The site on this antibiotic biosynthesis monooxygenase poses a problem of shape and polarity together. Helices and strands contribute a largely apolar surface, bordered by charged side chains and exposed backbone groups. A nanobody has to cover the hydrocarbon without crowding it, while leaving the polar groups with partners or with water. All structures here are predictions, and every change in binding is a computational model's judgement of a predicted interface, not a measurement.

Target sequence: MFIVHVDFDVAPQDRPHALAVLRMEVEDVRALPGCRSFAPYPDPANPSRISIVHEWETTEAFAAYAASEAFARSGEELRPLMTAPPSSRRFDATLIEDRA

Starting nanobody: QVQLQESGGGLVQPGGSLRLSCAASGSSIDELLVGWYRQAPGKQREPVAISISEDLFVYAEPVKGRFTISRDNAQNKVYLQMNSLKPEDTAVYYCWLADFSIFDQSWGQGTQVTVSS

This is the structural model for those sequences.
């Protein structure tokens, strides 16, 4: 499975807005073929930081998201709010255990 | 803003080869996702070959073993070597790139590939 962590900063007063943008896209992104998870989070210890964790069945599914309208809409709203260069880490991972 | 210009398309006989080139300007392609999509008449645009990193490549099933993507980060170019071409490969081929961390992507204008006797 393909896992992506994205971290970026916004001004603390803009974080509720940035999270609202991402929340509006969650349903559309999770409906994309091969999306296992798409989860934006505020960092409770850093009021500027937003983290997004994605999980994709295949690298093809991840690439389709990167070419999607949901990705483009998020970018139009979020890029002006970003205060520093964001980071992205990508992992090829094997699920060892999944407990309910 | 990254600008993408494709070249190398054309008319070729079945079994032939073409090499597509995509020149990027305005930003480095280093550390970006880069690739090729195609769109046949009456169909949706579909992925063909994508370079996730210098060492991680993804190919659509119909092109595996026949097409090879490569990148030249120093020259800011992306290539698609297409061998053993079939009529079903006829499409407009688009160069694409994305900086996933800032939700930014760019498309080329496309280059026509026609495989026909």
């Amino acid at each position: 499975m393909f896992i992506v962590h994205v971290d970026f900063d916004v001004a603390p007063q803009d974080r509720p807005h940035a999270l609202a943008v991402l929340r509006m896209e969650v349903e559309d992104v999770r409906a994309l073929p091969g999306c296992r998870s798409f989860a934006p989070y505020p960092d409770p210890a850093n009021p500027s930081r937003i983290s997004i964790v994605h999980e994709w069945e295949t690298t093809e599914a991840f690439a389709a998201y990167a070419a999607s309208e949901a990705f483009a809409r998020s970018g139009e709203e979020l890029r002006p709010l970003m205060t520093a260069p964001p980071s992205s880490r990508r992992f090829d991972a094997t699920l060892i255990e999944d407990r309910a | 803003q990254v600008q993408l210009q494709e070249s190398g398309g054309g008319l070729v006989q079945p079994g032939g080869s073409l090499r597509l080139s995509c020149a990027a300007s305005g930003s480095s392609i280093d550390e970006l996702l880069v690739g090729w999509y195609r769109q046949a008449p009456g169909k949706q645009r579909e992925p063909v070959a994508i370079s996730i990193s210098e060492d991680l490549f993804v190919y659509a099933e119909p092109v595996k073993g026949r097409f090879t993507i490569s990148r030249d980060n120093a020259q800011n170019k992306v290539y698609l070597q297409m061998n053993s071409l079939k009529p079903e490969d006829t499409a407009v081929y688009y160069c694409w790139l994305a900086d996933f961390s800032i939700f930014d992507q760019s498309w080329g204008q496309g280059t026509q590939v026609t495989v026909s006797s």

Residues are numbered sequentially along each chain, without an antibody numbering scheme. At the start, the nanobody's CDR3 loop sets Phe100 and Phe103 against the target's apolar surface and pairs Asp104 with target Arg79. CDR1, CDR2 and the framework meet mainly the helical stretch from target Thr59 to Ala67. Each step mutates the incumbent, the best design so far, and is compared with it. Mutations always refer to the nanobody.

## Step 1: positions 101 and 103

Ser101Ile + Phe103Asp, both in CDR3, is expected to hurt. In the incumbent, Ser101 rests on target Pro86, while Phe103 lies among target Ile52, Phe71, Ser74, Gly75, Leu78 and Met82. The mutant gives no reliable docked structure. Burying a carboxylate in such apolar surroundings is probably costly, though the two mutations cannot be judged separately.

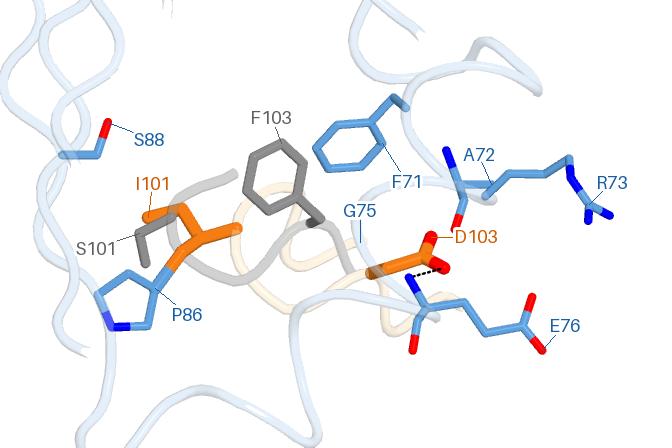
Ser101Ile + Phe103Asp near target Phe71, Gly75 and Pro86, with old side chains gray, new ones orange and target residues blue. In every panel, a dashed line is a polar contact in that particular model; only those that persist from model to model count as bonds in the text.

## Step 2: position 100

Phe100Trp is inferior by the score. The original CDR3 phenyl ring is surrounded by target Val4, Val6, His54, Phe62, Tyr65 and Phe71. With tryptophan the complex cannot be modelled with confidence, and a reasonable inference is that the larger indole lacks room.

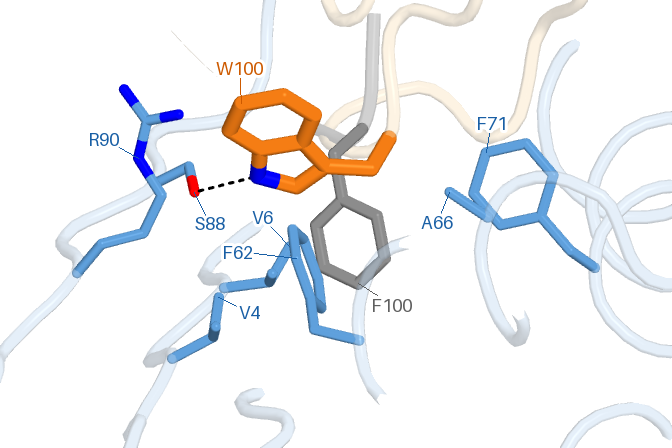
Phe100Trp with target Val4, Val6, Phe62 and Phe71.

## Step 3: position 52

Ile52Val, in CDR2, is expected to hurt. The nanobody's isoleucine touches target Phe2 and Phe62. Valine is one carbon shorter and may fail to reach those rings, but its placement is too uncertain to confirm this.

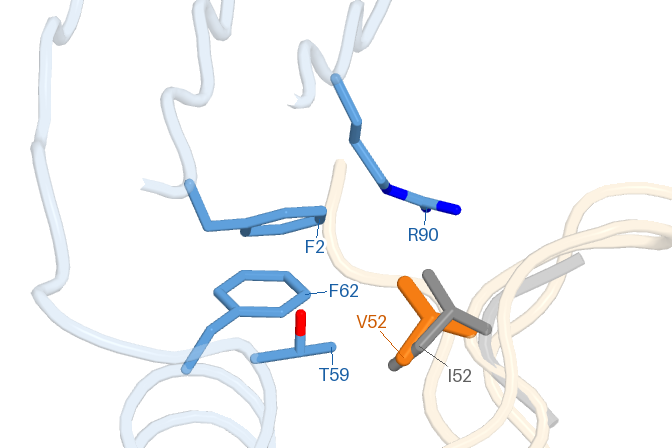
Ile52Val with target Phe2, Thr59 and Phe62.

## Step 4: position 103

Phe103Met leaves the score about level, so the incumbent stays. Methionine keeps target Phe71, Leu78 and Met82 and the backbone hydrogen bond to Arg79, but gives up target Ile52, Ser74 and Gly75. Elsewhere, nanobody Gln105 gains a hydrogen bond to the target's Ser68 backbone, while nanobody Ile52 and Phe100 lose some packing. A long, flexible, apolar chain seems a passable substitute for the ring.

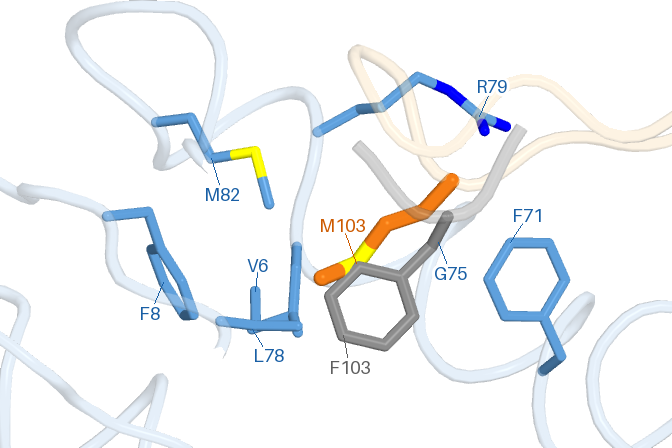
Phe103Met with target Phe71, Leu78, Arg79 and Met82.

## Step 5: position 103

With Phe103Gln the design is inferior by the score, and no dependable binding geometry emerges. Glutamine has roughly methionine's length but ends in an amide. The contrast suggests that the pocket lined by target Phe71, Leu78 and Met82 does not repay a polar group for the water it sheds.

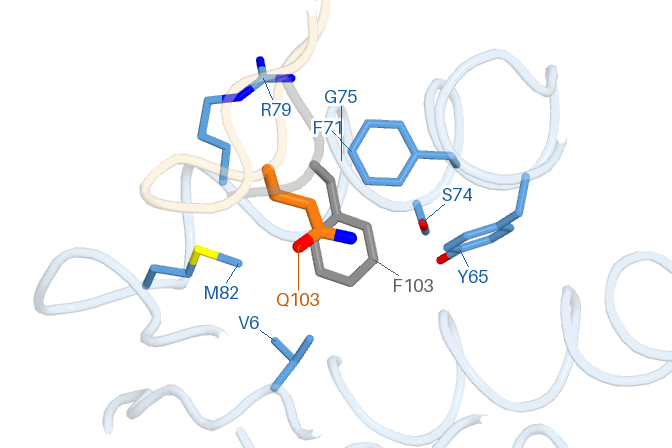
Phe103Gln with target Phe71, Gly75, Arg79 and Met82.

## Step 6: positions 98 and 105

Ala98Asp + Gln105Ile is expected to hurt. Within CDR3, Ala98 only grazes target Ala66, and Gln105 lies against target Ala67 and Phe71. The mutant's contacts cannot be assigned reliably. Either a new charge beside the helix or the replacement of an amide by a branched hydrocarbon could be responsible.

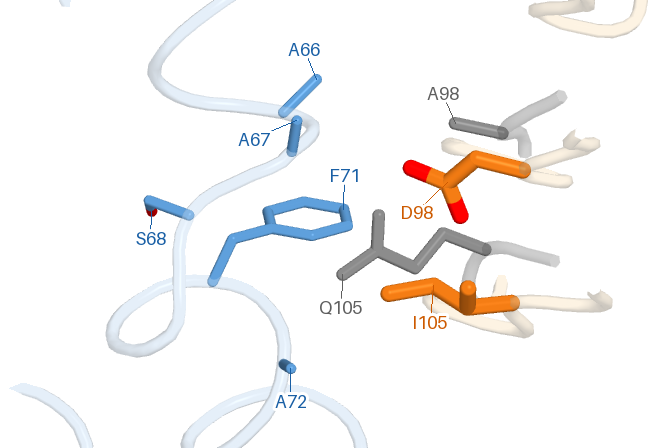
Ala98Asp + Gln105Ile with target Ala66, Ala67, Ser68 and Phe71.

## Step 7: position 56

Leu56Asp makes no appreciable difference to the score and is not kept. This CDR2 leucine just brushes target Phe2 and Thr59, and aspartate makes no persistent contact. A few neighbouring contacts shift, but the position appears peripheral enough to leave a charge in water.

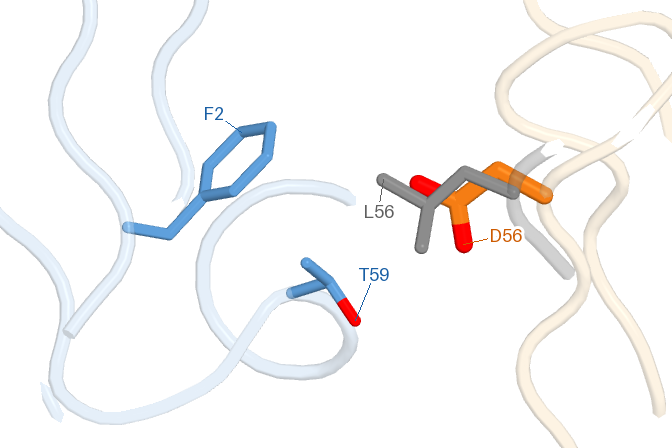
Leu56Asp with target Phe2 and Thr59.

## Step 8: position 33

Leu33Phe, in CDR1, is inferior by the score. Leucine sits against target Phe62, whereas the phenylalanine variant has no trustworthy placement. Two aromatic rings can pair well, but here the larger, more rigid side chain may not fit the available gap.

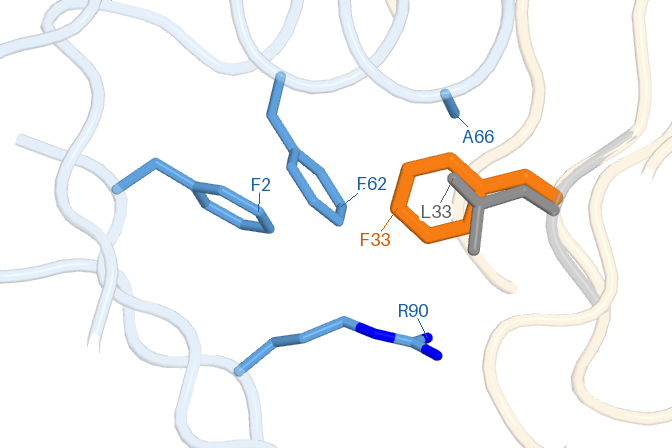
Leu33Phe with target Phe2, Phe62, Ala66 and Arg90.

## Step 9: position 105

Gln105Glu is expected to hurt. Glutamine lies on target Ala67 and Phe71, close to backbone carbonyls, and the glutamate variant does not dock convincingly. Glutamate preserves the shape but adds a charge and cannot donate a side-chain hydrogen bond. Isoleucine in step 6 also lacked a donor, so the amide may be what this position needs.

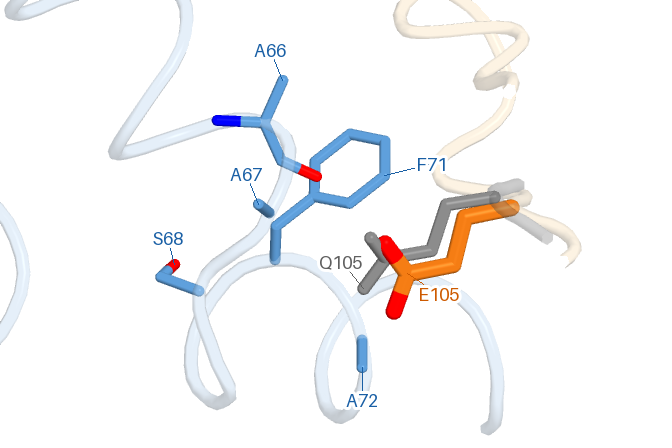
Gln105Glu with target Ala66, Ala67, Ser68 and Phe71.

## Step 10: positions 102 and 103

Ile102Leu + Phe103Met is inferior by the score. The incumbent's Ile102, in CDR3, covers target Arg79, Met82 and Pro86; the mutant's arrangement is unresolved. Since Phe103Met alone was neutral, suspicion falls on the altered branching at 102, either by itself or in combination with the methionine.

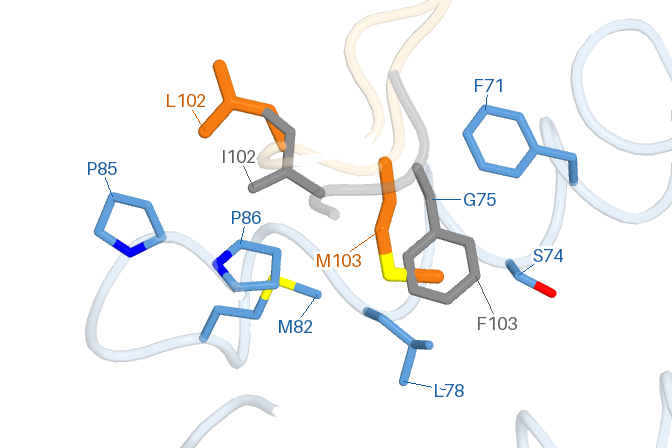
Ile102Leu + Phe103Met with target Phe71, Leu78, Met82 and Pro86.

## Step 11: position 59

Tyr59Trp is expected neither to help nor to hurt, and the incumbent stands. The CDR2 tyrosine scarcely reaches target Glu60, and tryptophan finds no lasting partner. Nanobody Gln105 again bonds to the target's Ser68 backbone, without net benefit. Extra aromatic surface seems to offer little this far out.

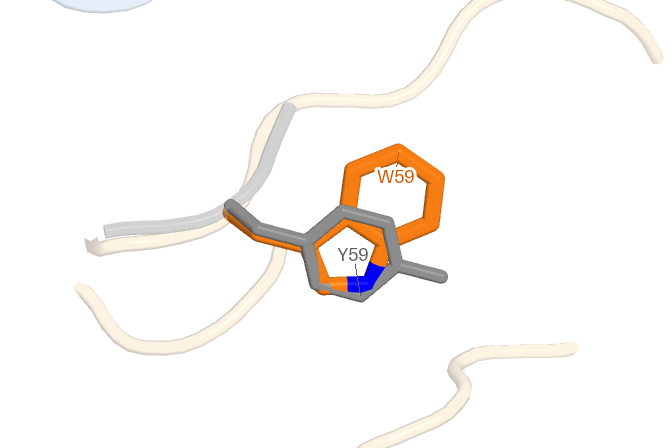
Tyr59Trp, with no target residue near enough to be drawn.

## Step 12: position 100

Phe100Ile is expected to help greatly and becomes the incumbent. Isoleucine retains target Phe62 and Phe71 and adds Ala66, while leaving Val4, Val6, His54 and Tyr65. The backbone of nanobody Glu31 gains a hydrogen bond to target Arg90. Nanobody Tyr37 loses its bond to the target's Ala63 backbone, and Gln105 and Trp107 lose some packing.

These contacts alone do not explain so large a gain. Taken with the tryptophan result, they suggest that a compact apolar side chain lets the loop settle more comfortably than an aromatic one.

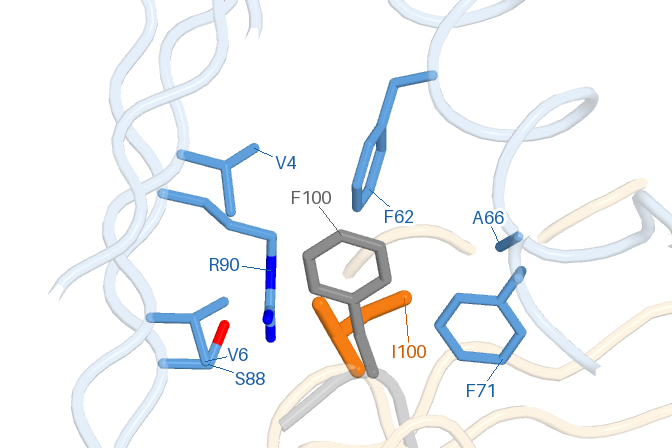
Phe100Ile with target Val4, Val6, Phe62, Ala66 and Phe71.

## Step 13: position 103

Phe103Ile is inferior to the new incumbent by the score. Isoleucine keeps target Phe71, Ser74 and Gly75 and the backbone bond to Arg79, but misses target Ile52, Leu78 and Met82. Nanobody Ile102 also loses a backbone bond to that arginine, and gains at Gln105 and Trp107 do not compensate. This pocket appears to need more reach than isoleucine offers.

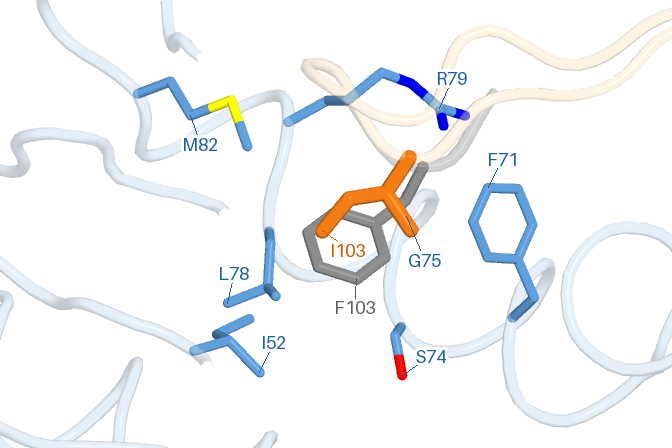
Phe103Ile with target Ile52, Phe71, Leu78 and Met82.

## Step 14: position 104

Asp104Leu, in CDR3, is far superior by the score and is carried forward. The salt bridge with target Arg79 disappears, and leucine only skims that arginine and Phe71. Next door, nanobody Gln105 gains hydrogen bonds to the backbone of target Ala66 and Ser68 and regains its contact with Phe71.

The benefit may therefore be indirect, through a better seated loop. An exposed salt bridge can also be worth little once the cost of partly dehydrating its charges is paid.

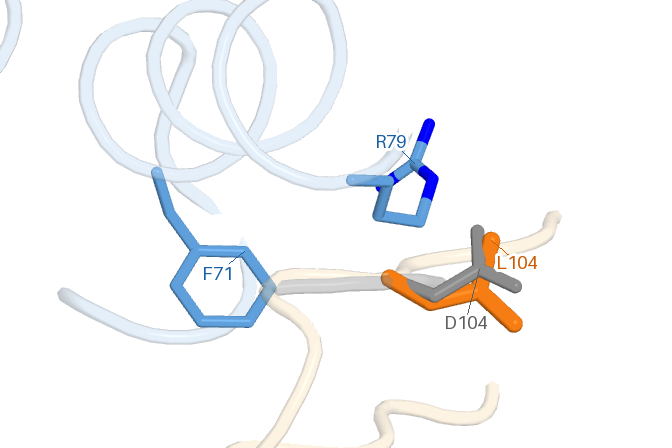
Asp104Leu with target Phe71 and Arg79.

## Step 15: position 104

Leu104Phe is expected to hurt. The ring touches target Phe71 and Arg79 as lightly as leucine does, while nanobody Gln105 loses its bond to the target's Ala66 backbone and its contact with Ala72. The Ala66 bond is absent with both aspartate and phenylalanine, which supports the idea that position 104 acts through its neighbour.

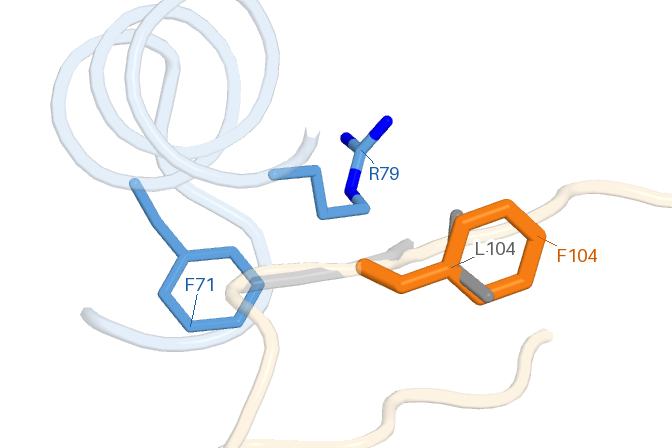
Leu104Phe with target Phe71 and Arg79.

## Step 16: position 33

By the score, Leu33Tyr is far inferior. Tyrosine keeps target Phe62 and extends to Arg90, while nanobody Val58 loses target Thr59. That exchange hardly accounts for the size of the penalty. Both aromatic replacements at this position fare badly, however, which points to excess bulk.

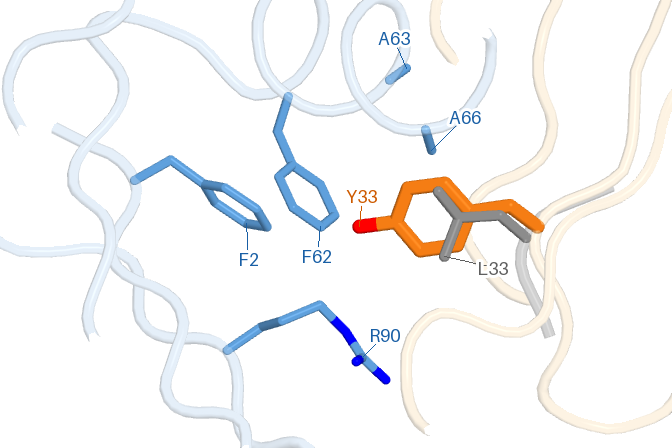
Leu33Tyr with target Phe2, Phe62, Ala66 and Arg90.

## Step 17: position 99

Asp99Ile leaves the score essentially unchanged and is not adopted. Either side chain makes only glancing contact with target Phe71, and nothing else shifts. Exchanging a CDR3 charge for hydrocarbon evidently brings no predicted benefit in itself.

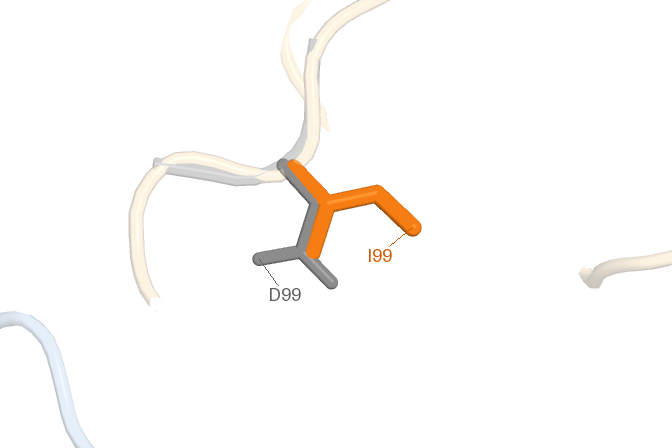
Asp99Ile, with no target residue close enough to appear.

## Step 18: position 103

Phe103Leu is expected to hurt. Of the ring's packing partners, leucine retains only target Phe71, although the backbone bond to Arg79 survives. Nanobody Leu104 moves against that arginine without making up the loss. Like isoleucine, leucine seems too short for a pocket whose Leu78 and Met82 are reached by phenylalanine and methionine.

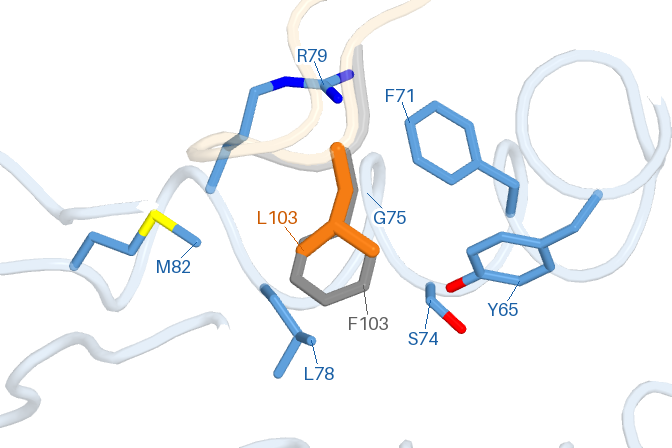
Phe103Leu with target Phe71, Gly75, Leu78 and Met82.

## Step 19: positions 58 and 101

Val58Leu + Ser101Pro is superior by the score and replaces the incumbent. In CDR2, leucine meets the same target Thr59 and Glu60 as valine. In CDR3, proline keeps target Pro86 and Ser87 and adds Ser88, while nanobody Ile50 loses target Ala63. Proline may stiffen the loop and leucine may fill its space better, but neither is tested alone, so the credit is shared.

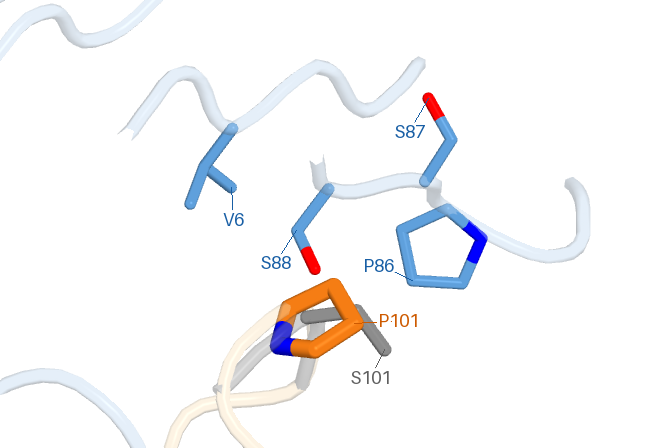
Ser101Pro with target Val6, Pro86, Ser87 and Ser88.

## What the site asks of a binder

The best design overall carries Val58Leu + Phe100Ile + Ser101Pro + Asp104Leu. It is far superior to the starting nanobody by the score, and its interface is predicted with confidence.

Final nanobody: QVQLQESGGGLVQPGGSLRLSCAASGSSIDELLVGWYRQAPGKQREPVAISISEDLFLYAEPVKGRFTISRDNAQNKVYLQMNSLKPEDTAVYYCWLADIPIFLQSWGQGTQVTVSS

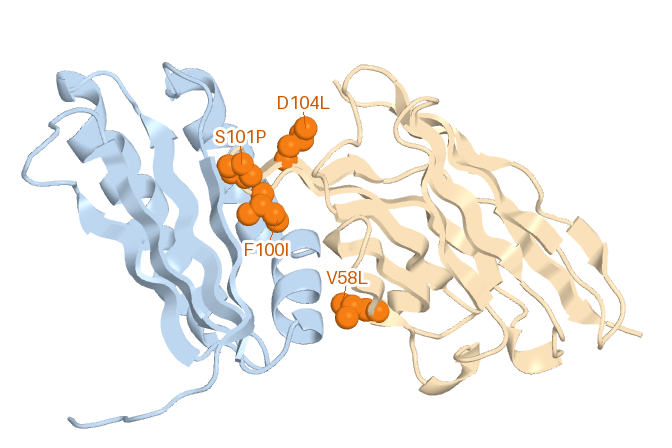
The whole final complex, with the target pale blue, the nanobody pale orange and the side chains that differ from the start as orange spheres.

The predictions favor an interface carried by CDR3, with each apolar side chain sized to its place. Position 100 prefers compact isoleucine against target Phe62 and Phe71. Position 103 needs a long apolar group, with phenylalanine reaching target Phe8, Ile52, Leu78 and Met82. Nanobody Ile102 covers target Met82 and Pro86, and the backbone at 102 and 103 bonds to target Arg79. Leucine at 104 is favored over a salt bridge, apparently helping Gln105 to bond with the backbone of target Ala66 and Ser68.

Around this core, nanobody Leu33 meets target Phe62, Ile52 meets Thr59, and Trp96 covers Ala66 and Ala67. Nanobody Pro101 and Leu58 are favored as a pair, while the changes tried at 56, 59 and 99 matter little. The predictions advise against aromatic bulk at 33, 100 and 104, polar or short branched side chains at 103, a shorter side chain at 52, and a negative charge in place of the amide at 105.